How can a small helical protein grip a surface where greasy side chains lie among charged and polar ones? Covering nonpolar surface is generally favorable, but polar groups that lose their water need new partners. The target here is an ead/Ea22-like family protein from Enterobacteriaceae, possibly a single domain of it, and the binder is a 67-residue minibinder. All structures and binding outcomes below come from computation, and none is measured.

Target sequence: MTDITELAQSLKAAAIDAKELAIIARYSKGRAAAEKFYALANPNNVIALVEALEKAQQRISRLESRTVTVKLASRRLPSDYVDGEFGNDDLAAIHNACRLECKVSVEKYLSAHGIVVKWEDE

Starting binder: QNSLEESFFKEVEDIPLKTVKKMVEKTFGGKISPKTFKKVIEVLEKSYKEQMKEIKEIFKEIEKKLN

In silico complex, binder last:
């Protein structure tokens, strides 16, 4: 929350002061700015900042990858049916229409929850 | 923690089935015998059950990928 943010703000301010006063680093004011920066830029504080950055980057990556790729059953062809009282091309069309409506329902539901669905090629 | 799957089935119910049933009735109603129409509806309902079973597995996969 604010502890790592406060460290980052303090370190940034000290780094700016040290950088701006670098011309006079051999004078007492420039030396004090440099000493303040080096005290804050110690190994423990640097490790804490790097770990916080890595954690934030991982979280951003997870949020940006809310796209999922999934597969639903293949479409049907008239040849997938045995000849009967009703035409095979009409049976295939009914199956494929049902399949499409199911896909649309999944897409709409997941989109409302911030998830993009990509269907594996059928 | 349940779950995209439970919420999906509660929200969607049987809307895809009803939608296709209306289309089948509009397309074939009165053009084929009542006996044949009943068989067509049975094929549709079987197809819907198969799709819902696969969608259930899809939601399990999605929950794995997001965790």
């Amino acid at each position: 929350m604010t502890d790592i943010t406060e460290l980052a703000q303090s370190l940034k301010a000290a780094a700016i002061d040290a950088k701006e006063l670098a011309i006079i680093a051999r004078y007492s004011k420039g030396r004090a700015a440099a000493e303040k920066f080096y005290a804050l830029a110690n190994p423990n504080n640097v490790i804490a900042l790097v770990e916080a950055l890595e954690k934030a980057q991982q979280r951003i990556s997870r949020l940006e990858s809310r796209t999922v790729t999934v597969k639903l059953a293949s479409r049907r062809l008239p040849s997938d049916y045995v000849d009967g009282e009703f035409g095979n091309d009409d049976l295939a069309a009914i199956h494929n229409a049902c399949r499409l409506e199911c896909k649309v329902s999944v897409e709409k539901y997941l989109s409302a929850h911030g998830i993009v669905v990509k269907w594996e090629d059928e | 923690q349940n779950s995209l799957e439970e919420s999906f089935f509660k929200e969607v119910e049987d809307i895809p089935l009803k939608t296709v049933k209306k289309m089948v009735e509009k397309t074939f109603g009165g053009k084929i015998s009542p006996k044949t129409f009943k068989k067509v509806i049975e094929v549709l309902e079987k197809s819907y059950k198969e799709q819902m079973k696969e969608i259930k597995e899809i939601f399990k996969e999605i929950e794995k990928k997001l965790n």

The binder's three helices meet a helical stretch of the target around residues 90 to 113, with a neighboring strand and loops. Each candidate is built on, and compared with, the best design so far, called the incumbent.

What does F59V, in binder helix 3, do?

Result: It is a far poorer predicted binder. Binder Phe59 rests against target Val106, Tyr109 and Leu110, whereas the valine candidate cannot be placed reliably on the target. Valine is also hydrophobic, so the likely problem is that it is too short to fill the ring's space.

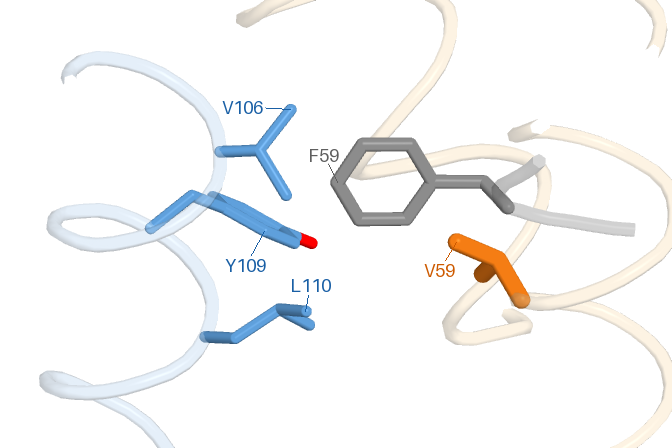
F59V beside target Val106, Tyr109 and Leu110, with the old side chain gray, the new one orange and target residues blue. In every panel, a dashed line is a polar contact in that particular model; the text counts only contacts that most of the models share.

How does E11L+I58A+I62F fare?

Result: It ranks much lower. Binder Leu11 still meets target Tyr109, but Ala58 keeps target Val70 while losing Leu72. Binder Phe62 leaves target Val70 and reaches Arg66, Thr67 and Ile115. The binder shifts, and helix 1 loses some of its hold. A disturbed fit along the target strand is plausible, though no mutation is isolated.

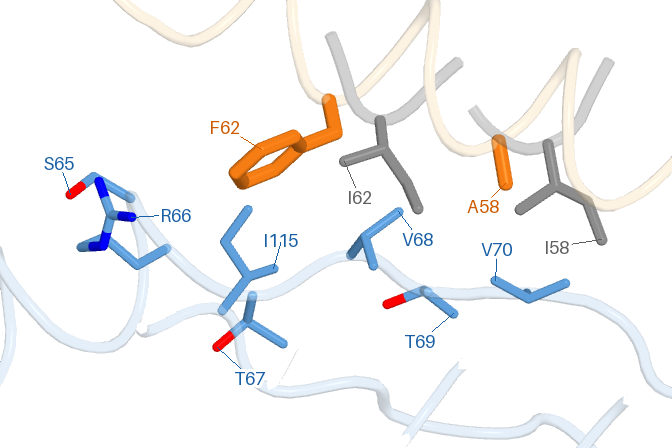
I62F and I58A with target residues including Arg66, Val68, Val70 and Ile115.

What follows from P34G, in helix 3?

Result: The mutation is predicted to be harmless. Neither proline nor glycine makes lasting contact with the target here, which probably explains the tolerance. With no gain, the incumbent stays.

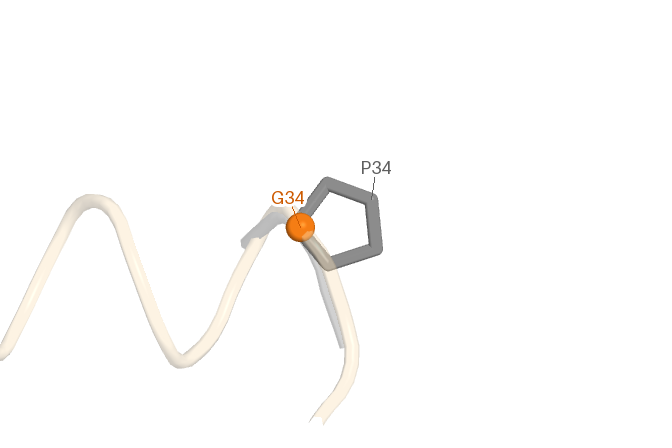
P34G, with no target residue near enough to be drawn.

What about V12S, in helix 1?

Result: The rank is essentially unchanged. Binder Val12 leans on target Ser105, while the smaller, polar serine only grazes Ser105 and Tyr109. Binder Pro16 picks up Ser105, perhaps compensating. The mutation is not kept.

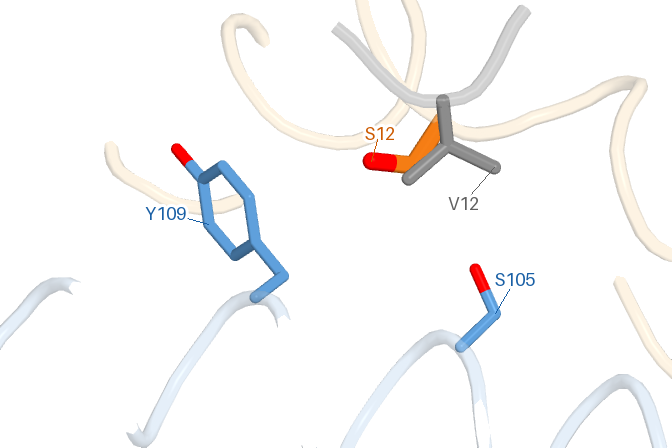
V12S near target Ser105 and Tyr109.

How does S47I, in helix 3, compare?

Result: It is expected to enhance affinity. Binder Ser47 hydrogen-bonds to target His95. Isoleucine gives up that bond but nestles against Leu77, His95 and Cys98, and the added nonpolar contact may outweigh the loss. Contacts also move along the target loop, where binder Ser33 gains hydrogen bonds to Glu85. This candidate becomes the incumbent.

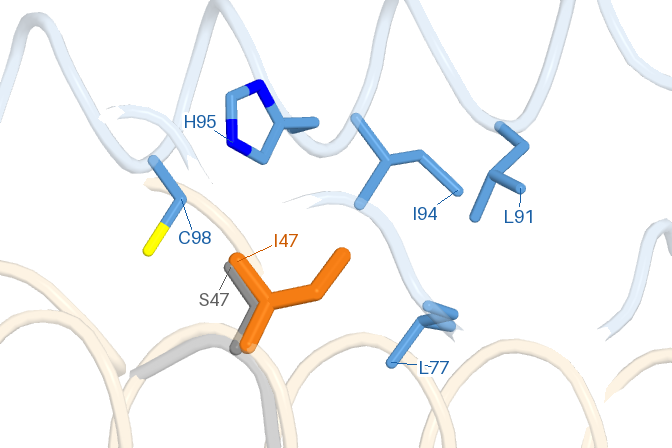
S47I among target Leu77, Leu91, Ile94, His95 and Cys98.

What happens with M52F, also in helix 3?

Result: The candidate ranks far lower. Binder Met52 touches target Cys102, and phenylalanine finds no stable partner. Binder Gln51 also loses Cys102, and Leu44 loses target Cys98. A rigid ring may disturb the neighboring packing where a flexible chain fits, but the contacts alone do not establish why the drop is so large.

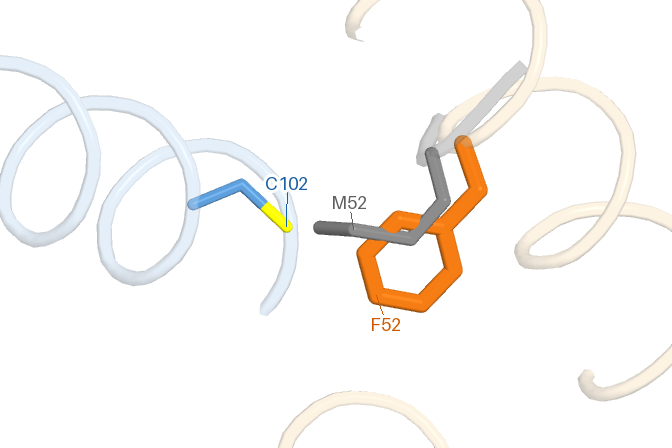
M52F next to target Cys102.

What is the effect of M23Q+V43A+E50G?

Result: This is a better predicted binder. Binder residue 23, in helix 2, remains at the fringe near target Ala97. In helix 3, Ala43 touches target Tyr81 as valine does, and Gly50 drops a faint contact with target Arg75. These small differences do not explain the gain. All three mutations enter the incumbent.

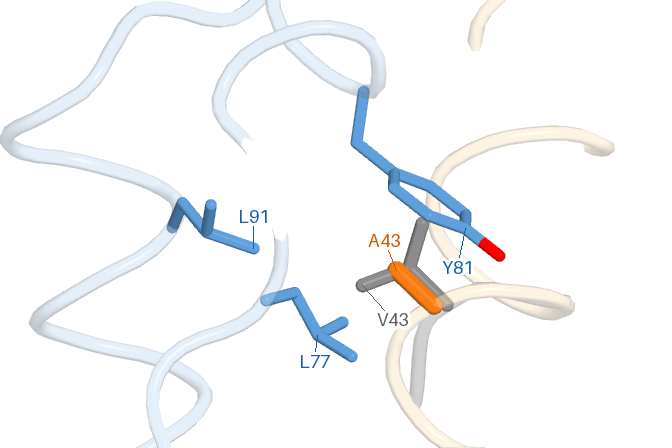
V43A with target Leu77, Tyr81 and Leu91.

Where does S7K+F28N+L44F+M52H rank?

Result: It ranks far below the incumbent. Binder Lys7 loses serine's hydrogen bond to target Tyr109, Asn28 gives up the ring's contacts with target Phe86 and Asp90, and His52 leaves target Cys102. Binder Phe44 trades target Cys98 for Pro78, Leu91 and His95, and the whole binder moves. Several contacts change together, so the cause cannot be singled out.

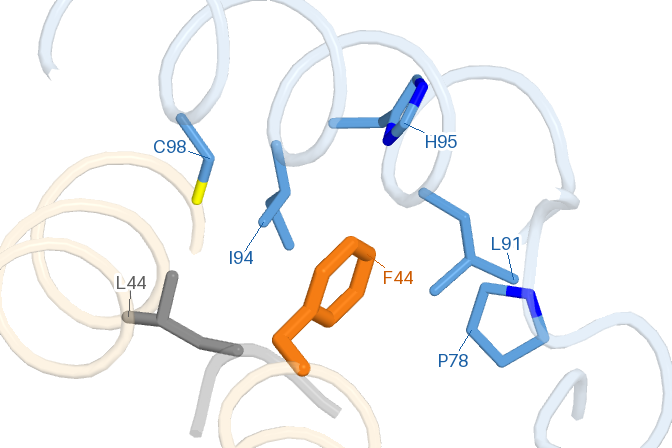
L44F among target Pro78, Leu91, Ile94, His95 and Cys98.

What does F28L+I32S+I62F do?

Result: It is expected to reduce affinity sharply. No dependable bound arrangement emerges. In the incumbent, binder Phe28 covers target Phe86 and Asp90, Ile32 touches target Glu85, and Ile62 lies on target Val68 and Val70. I62F has now appeared in two much poorer candidates, which makes it suspect, although it has company both times.

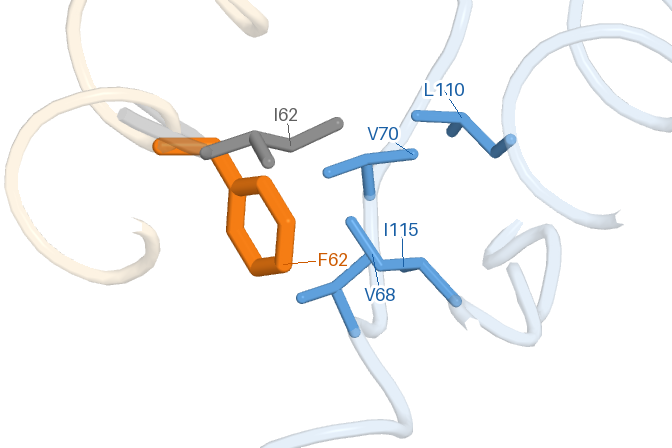
I62F, laid onto the earlier design's pose, with target Val68, Val70, Leu110 and Ile115.

How does S7I+I47W+E61L perform?

Result: The combination is predicted to be very harmful. Binder Ile7 touches target Tyr109 but cannot make serine's hydrogen bond, and Leu61 loses a marginal contact with the target strand. Binder Trp47 keeps isoleucine's partners and adds target Arg75 and Arg99, including a hydrogen bond to the Arg75 backbone. Meanwhile binder Gln51 loses target Cys102. The bulky indole may crowd its neighbors, and its wider reach does not rescue the candidate.

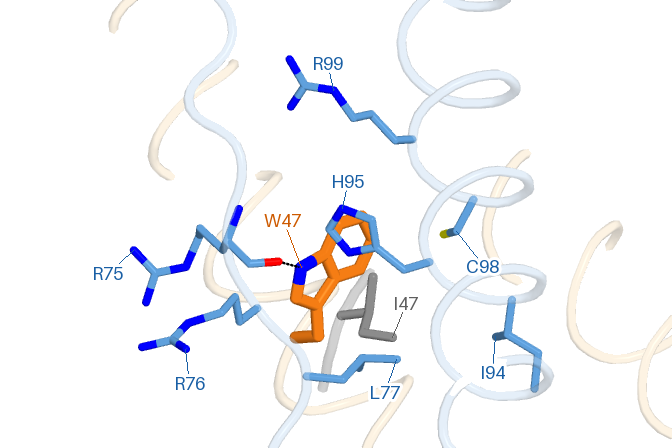
I47W with target residues including Arg75, Leu77, His95, Cys98 and Arg99.

What comes of F28Y+K46F+I47S+E54Q?

Result: It ranks higher. Binder Tyr28 preserves the ring contacts with target Phe86 and Asp90, and its hydroxyl allows a hydrogen bond to Asp90. Binder Phe46 settles on target Leu77 and Pro78, whereas lysine lies against Tyr81. Binder Gln54 exchanges a salt bridge with target Arg75 for a hydrogen bond to the Ala73 backbone and contact with Leu72.

Binder Ser47 returns, restoring its bond to target His95. Since isoleucine ranks above serine in the earlier comparison, the other mutations may offset the reversal, or Phe46 may now supply the nonpolar cover for Leu77. All four are carried forward, with the credit shared.

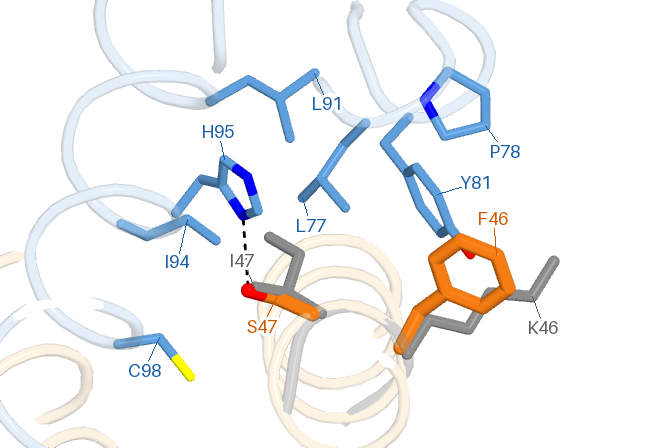
I47S and K46F with target residues including Leu77, Pro78, Tyr81 and His95.

What happens with M52R?

Result: The mutation is predicted to be neutral and is not kept. Binder Arg52 loses target Cys102, as phenylalanine does, so that loss alone is unlikely to explain the M52F outcome. A flexible chain may be easier to accommodate than a ring, although the two are tested on different incumbents.

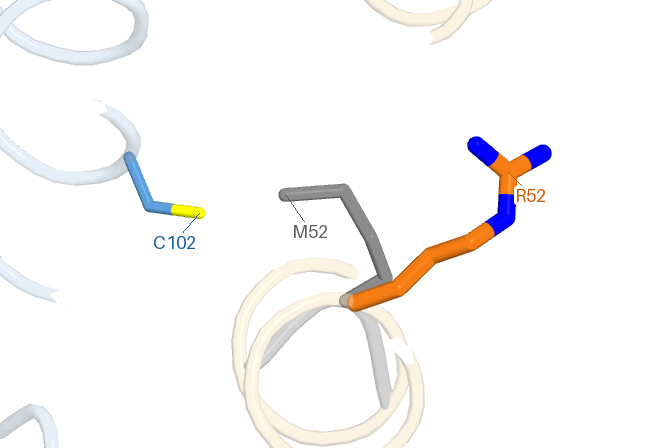
M52R next to target Cys102.

How does E11R+S47D+I58L+L66M compare?

Result: It is a poorer predicted binder. Binder Arg11 leaves target Tyr109. Binder Asp47 still hydrogen-bonds to target His95 but loses Cys98, and puts a charge beside nonpolar Leu77, which may be costly. Binder Leu58 swaps target Leu72 for Trp119, and Met66 swaps target Val68 for Arg66. Any of these could contribute.

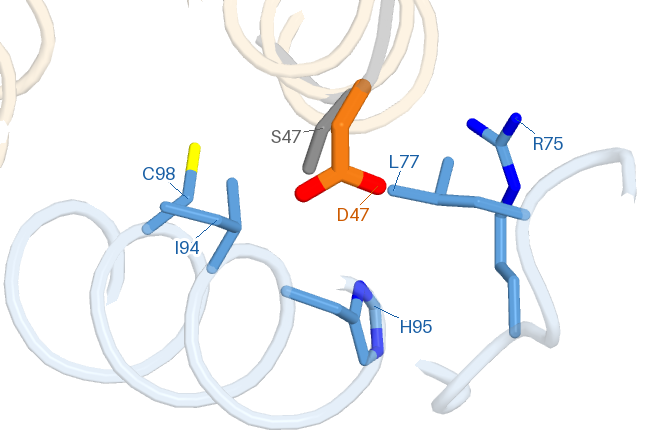
S47D among target Arg75, Leu77, Ile94, His95 and Cys98.

What about S7D, in helix 1?

Result: It ranks about level with the incumbent, which stays. Binder Asp7 lies against target Tyr109 just as serine does. Either small polar side chain seems adequate here.

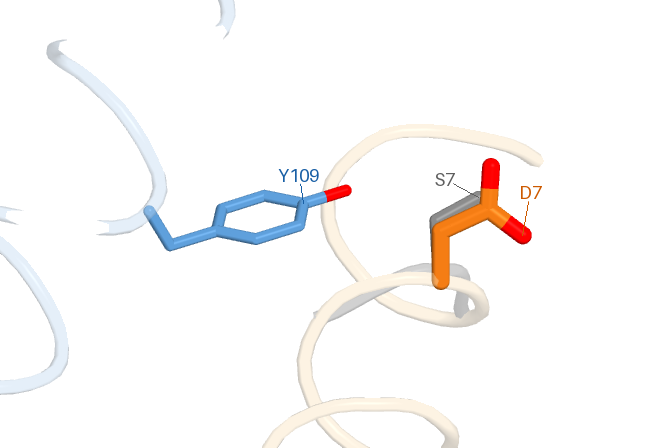
S7D beside target Tyr109.

What is the effect of V20A+S33K+A43V+Q54E?

Result: The set is expected to reduce affinity. Binder Ala20 keeps only a light touch on the target helix, where valine rests on Ala97 and Glu101. Binder Lys33 retains the backbone hydrogen bond to target Glu85 but loses serine's side-chain bond. Binder Val43 adds target Leu91 and Ile94, while Glu54 regains the Arg75 salt bridge and loses the bond to the Ala73 backbone. The gains appear not to cover the losses.

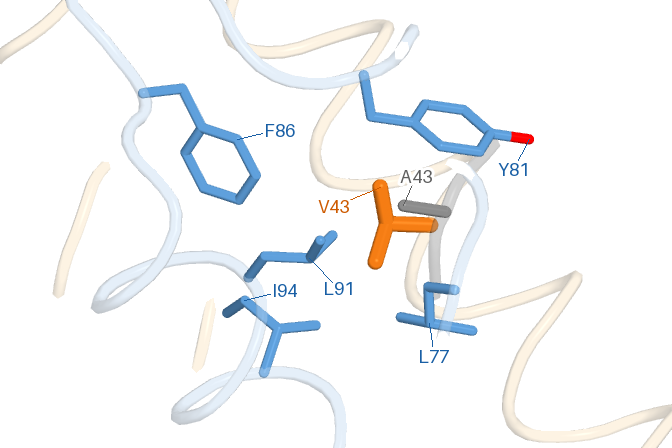
A43V with target Leu77, Tyr81, Phe86, Leu91 and Ile94.

What does E42W, in helix 3, do?

Result: It makes little difference to the rank and is not kept. Binder Glu42 only skims target Tyr81, and tryptophan makes fuller contact. Extra aromatic surface at this edge seems to bring no net benefit.

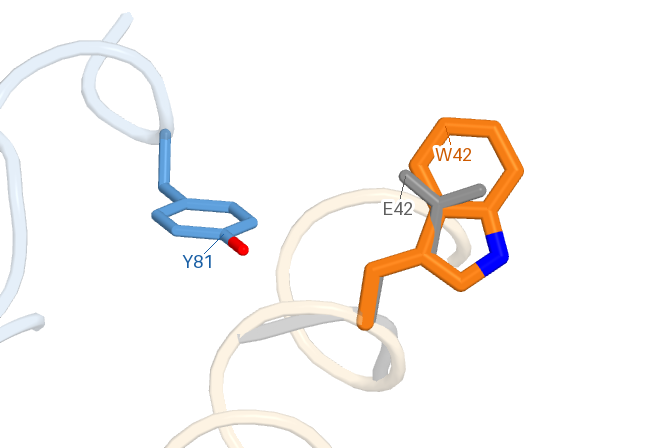
E42W beside target Tyr81.

How does Q51N, in helix 3, fare?

Result: It is predicted to be harmless. The binder's amide side chain is one carbon shorter yet still reaches target Arg99 and Cys102, which probably accounts for the tie. The incumbent keeps glutamine.

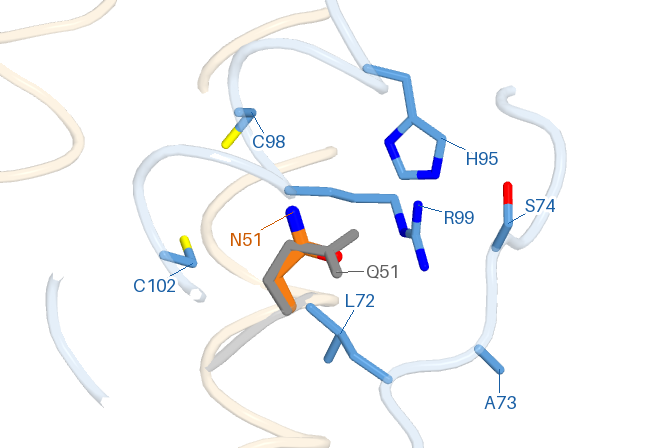
Q51N with target residues including Ala73, His95, Arg99 and Cys102.

What follows from S7W+F8M+K65L+L66R?

Result: The candidate is a much poorer predicted binder. In helix 1, Trp7 leaves target Tyr109, and Met8 keeps that partner but loses phenylalanine's contacts with Ser105 and Val106. At the end of helix 3, Leu65 loses the hydrogen bond to the target Thr69 backbone, and charged Arg66 abandons target Val68 and Ile115. Both ends of the binder loosen, and their effects cannot be separated.

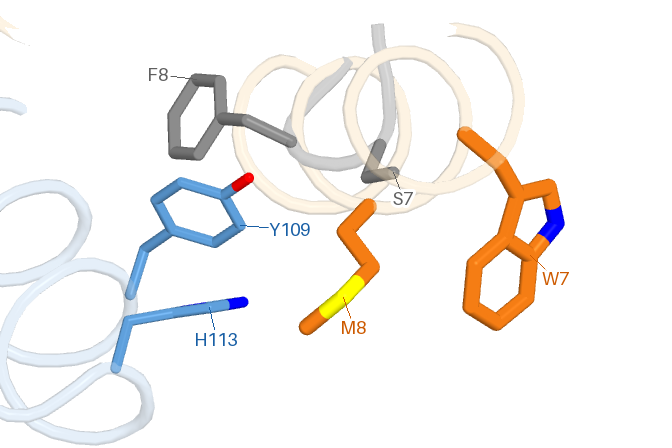
F8M and S7W near target Tyr109 and His113, with the old binder laid onto the new pose.

The best design overall is the incumbent carrying M23Q+F28Y+V43A+K46F+E50G+E54Q, with Ser47 as at the start. It is a far better predicted binder than the starting design, and its interface is modelled with confidence.

Final binder: QNSLEESFFKEVEDIPLKTVKKQVEKTYGGKISPKTFKKVIEALEFSYKGQMKQIKEIFKEIEKKLN

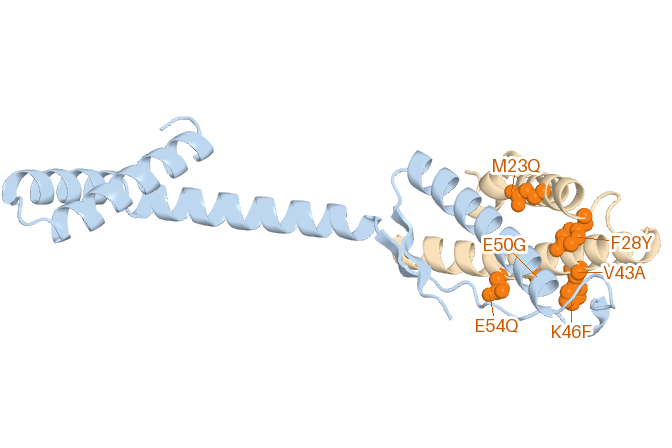
The final complex, with the target pale blue, the binder pale orange and side chains that differ from the start as orange spheres.

The predictions favor a binder that covers the target's hydrophobic patches and pairs with the polar groups beside them. The clearest preference is for a large nonpolar side chain, phenylalanine, at binder position 59 against target Val106, Tyr109 and Leu110. Evidence from combined mutations also supports Phe8 on that helix, and aliphatic Ile58, Ile62 and Leu66 along target Val68, Val70, Leu72 and Ile115.

Around the target's loops, the favored combination has aromatic binder Tyr28 on Phe86 and Asp90, aromatic Phe46 on Leu77 and Pro78, and hydrogen bonds from Ser33 to Glu85 and from Gln54 to the Ala73 backbone. Binder position 47, facing target His95, takes isoleucine or serine in the improved designs. Binder positions 7, 12, 34, 42 and 51 each tolerate the single substitution tried.

The predictions argue against shrinking binder residue 59 to valine or placing phenylalanine at 52. Less firmly, they disfavor phenylalanine at 62, tryptophan or aspartate at 47, and loss of the ring at 8 or 28. Added bulk or a salt bridge does not by itself assure a better predicted binder.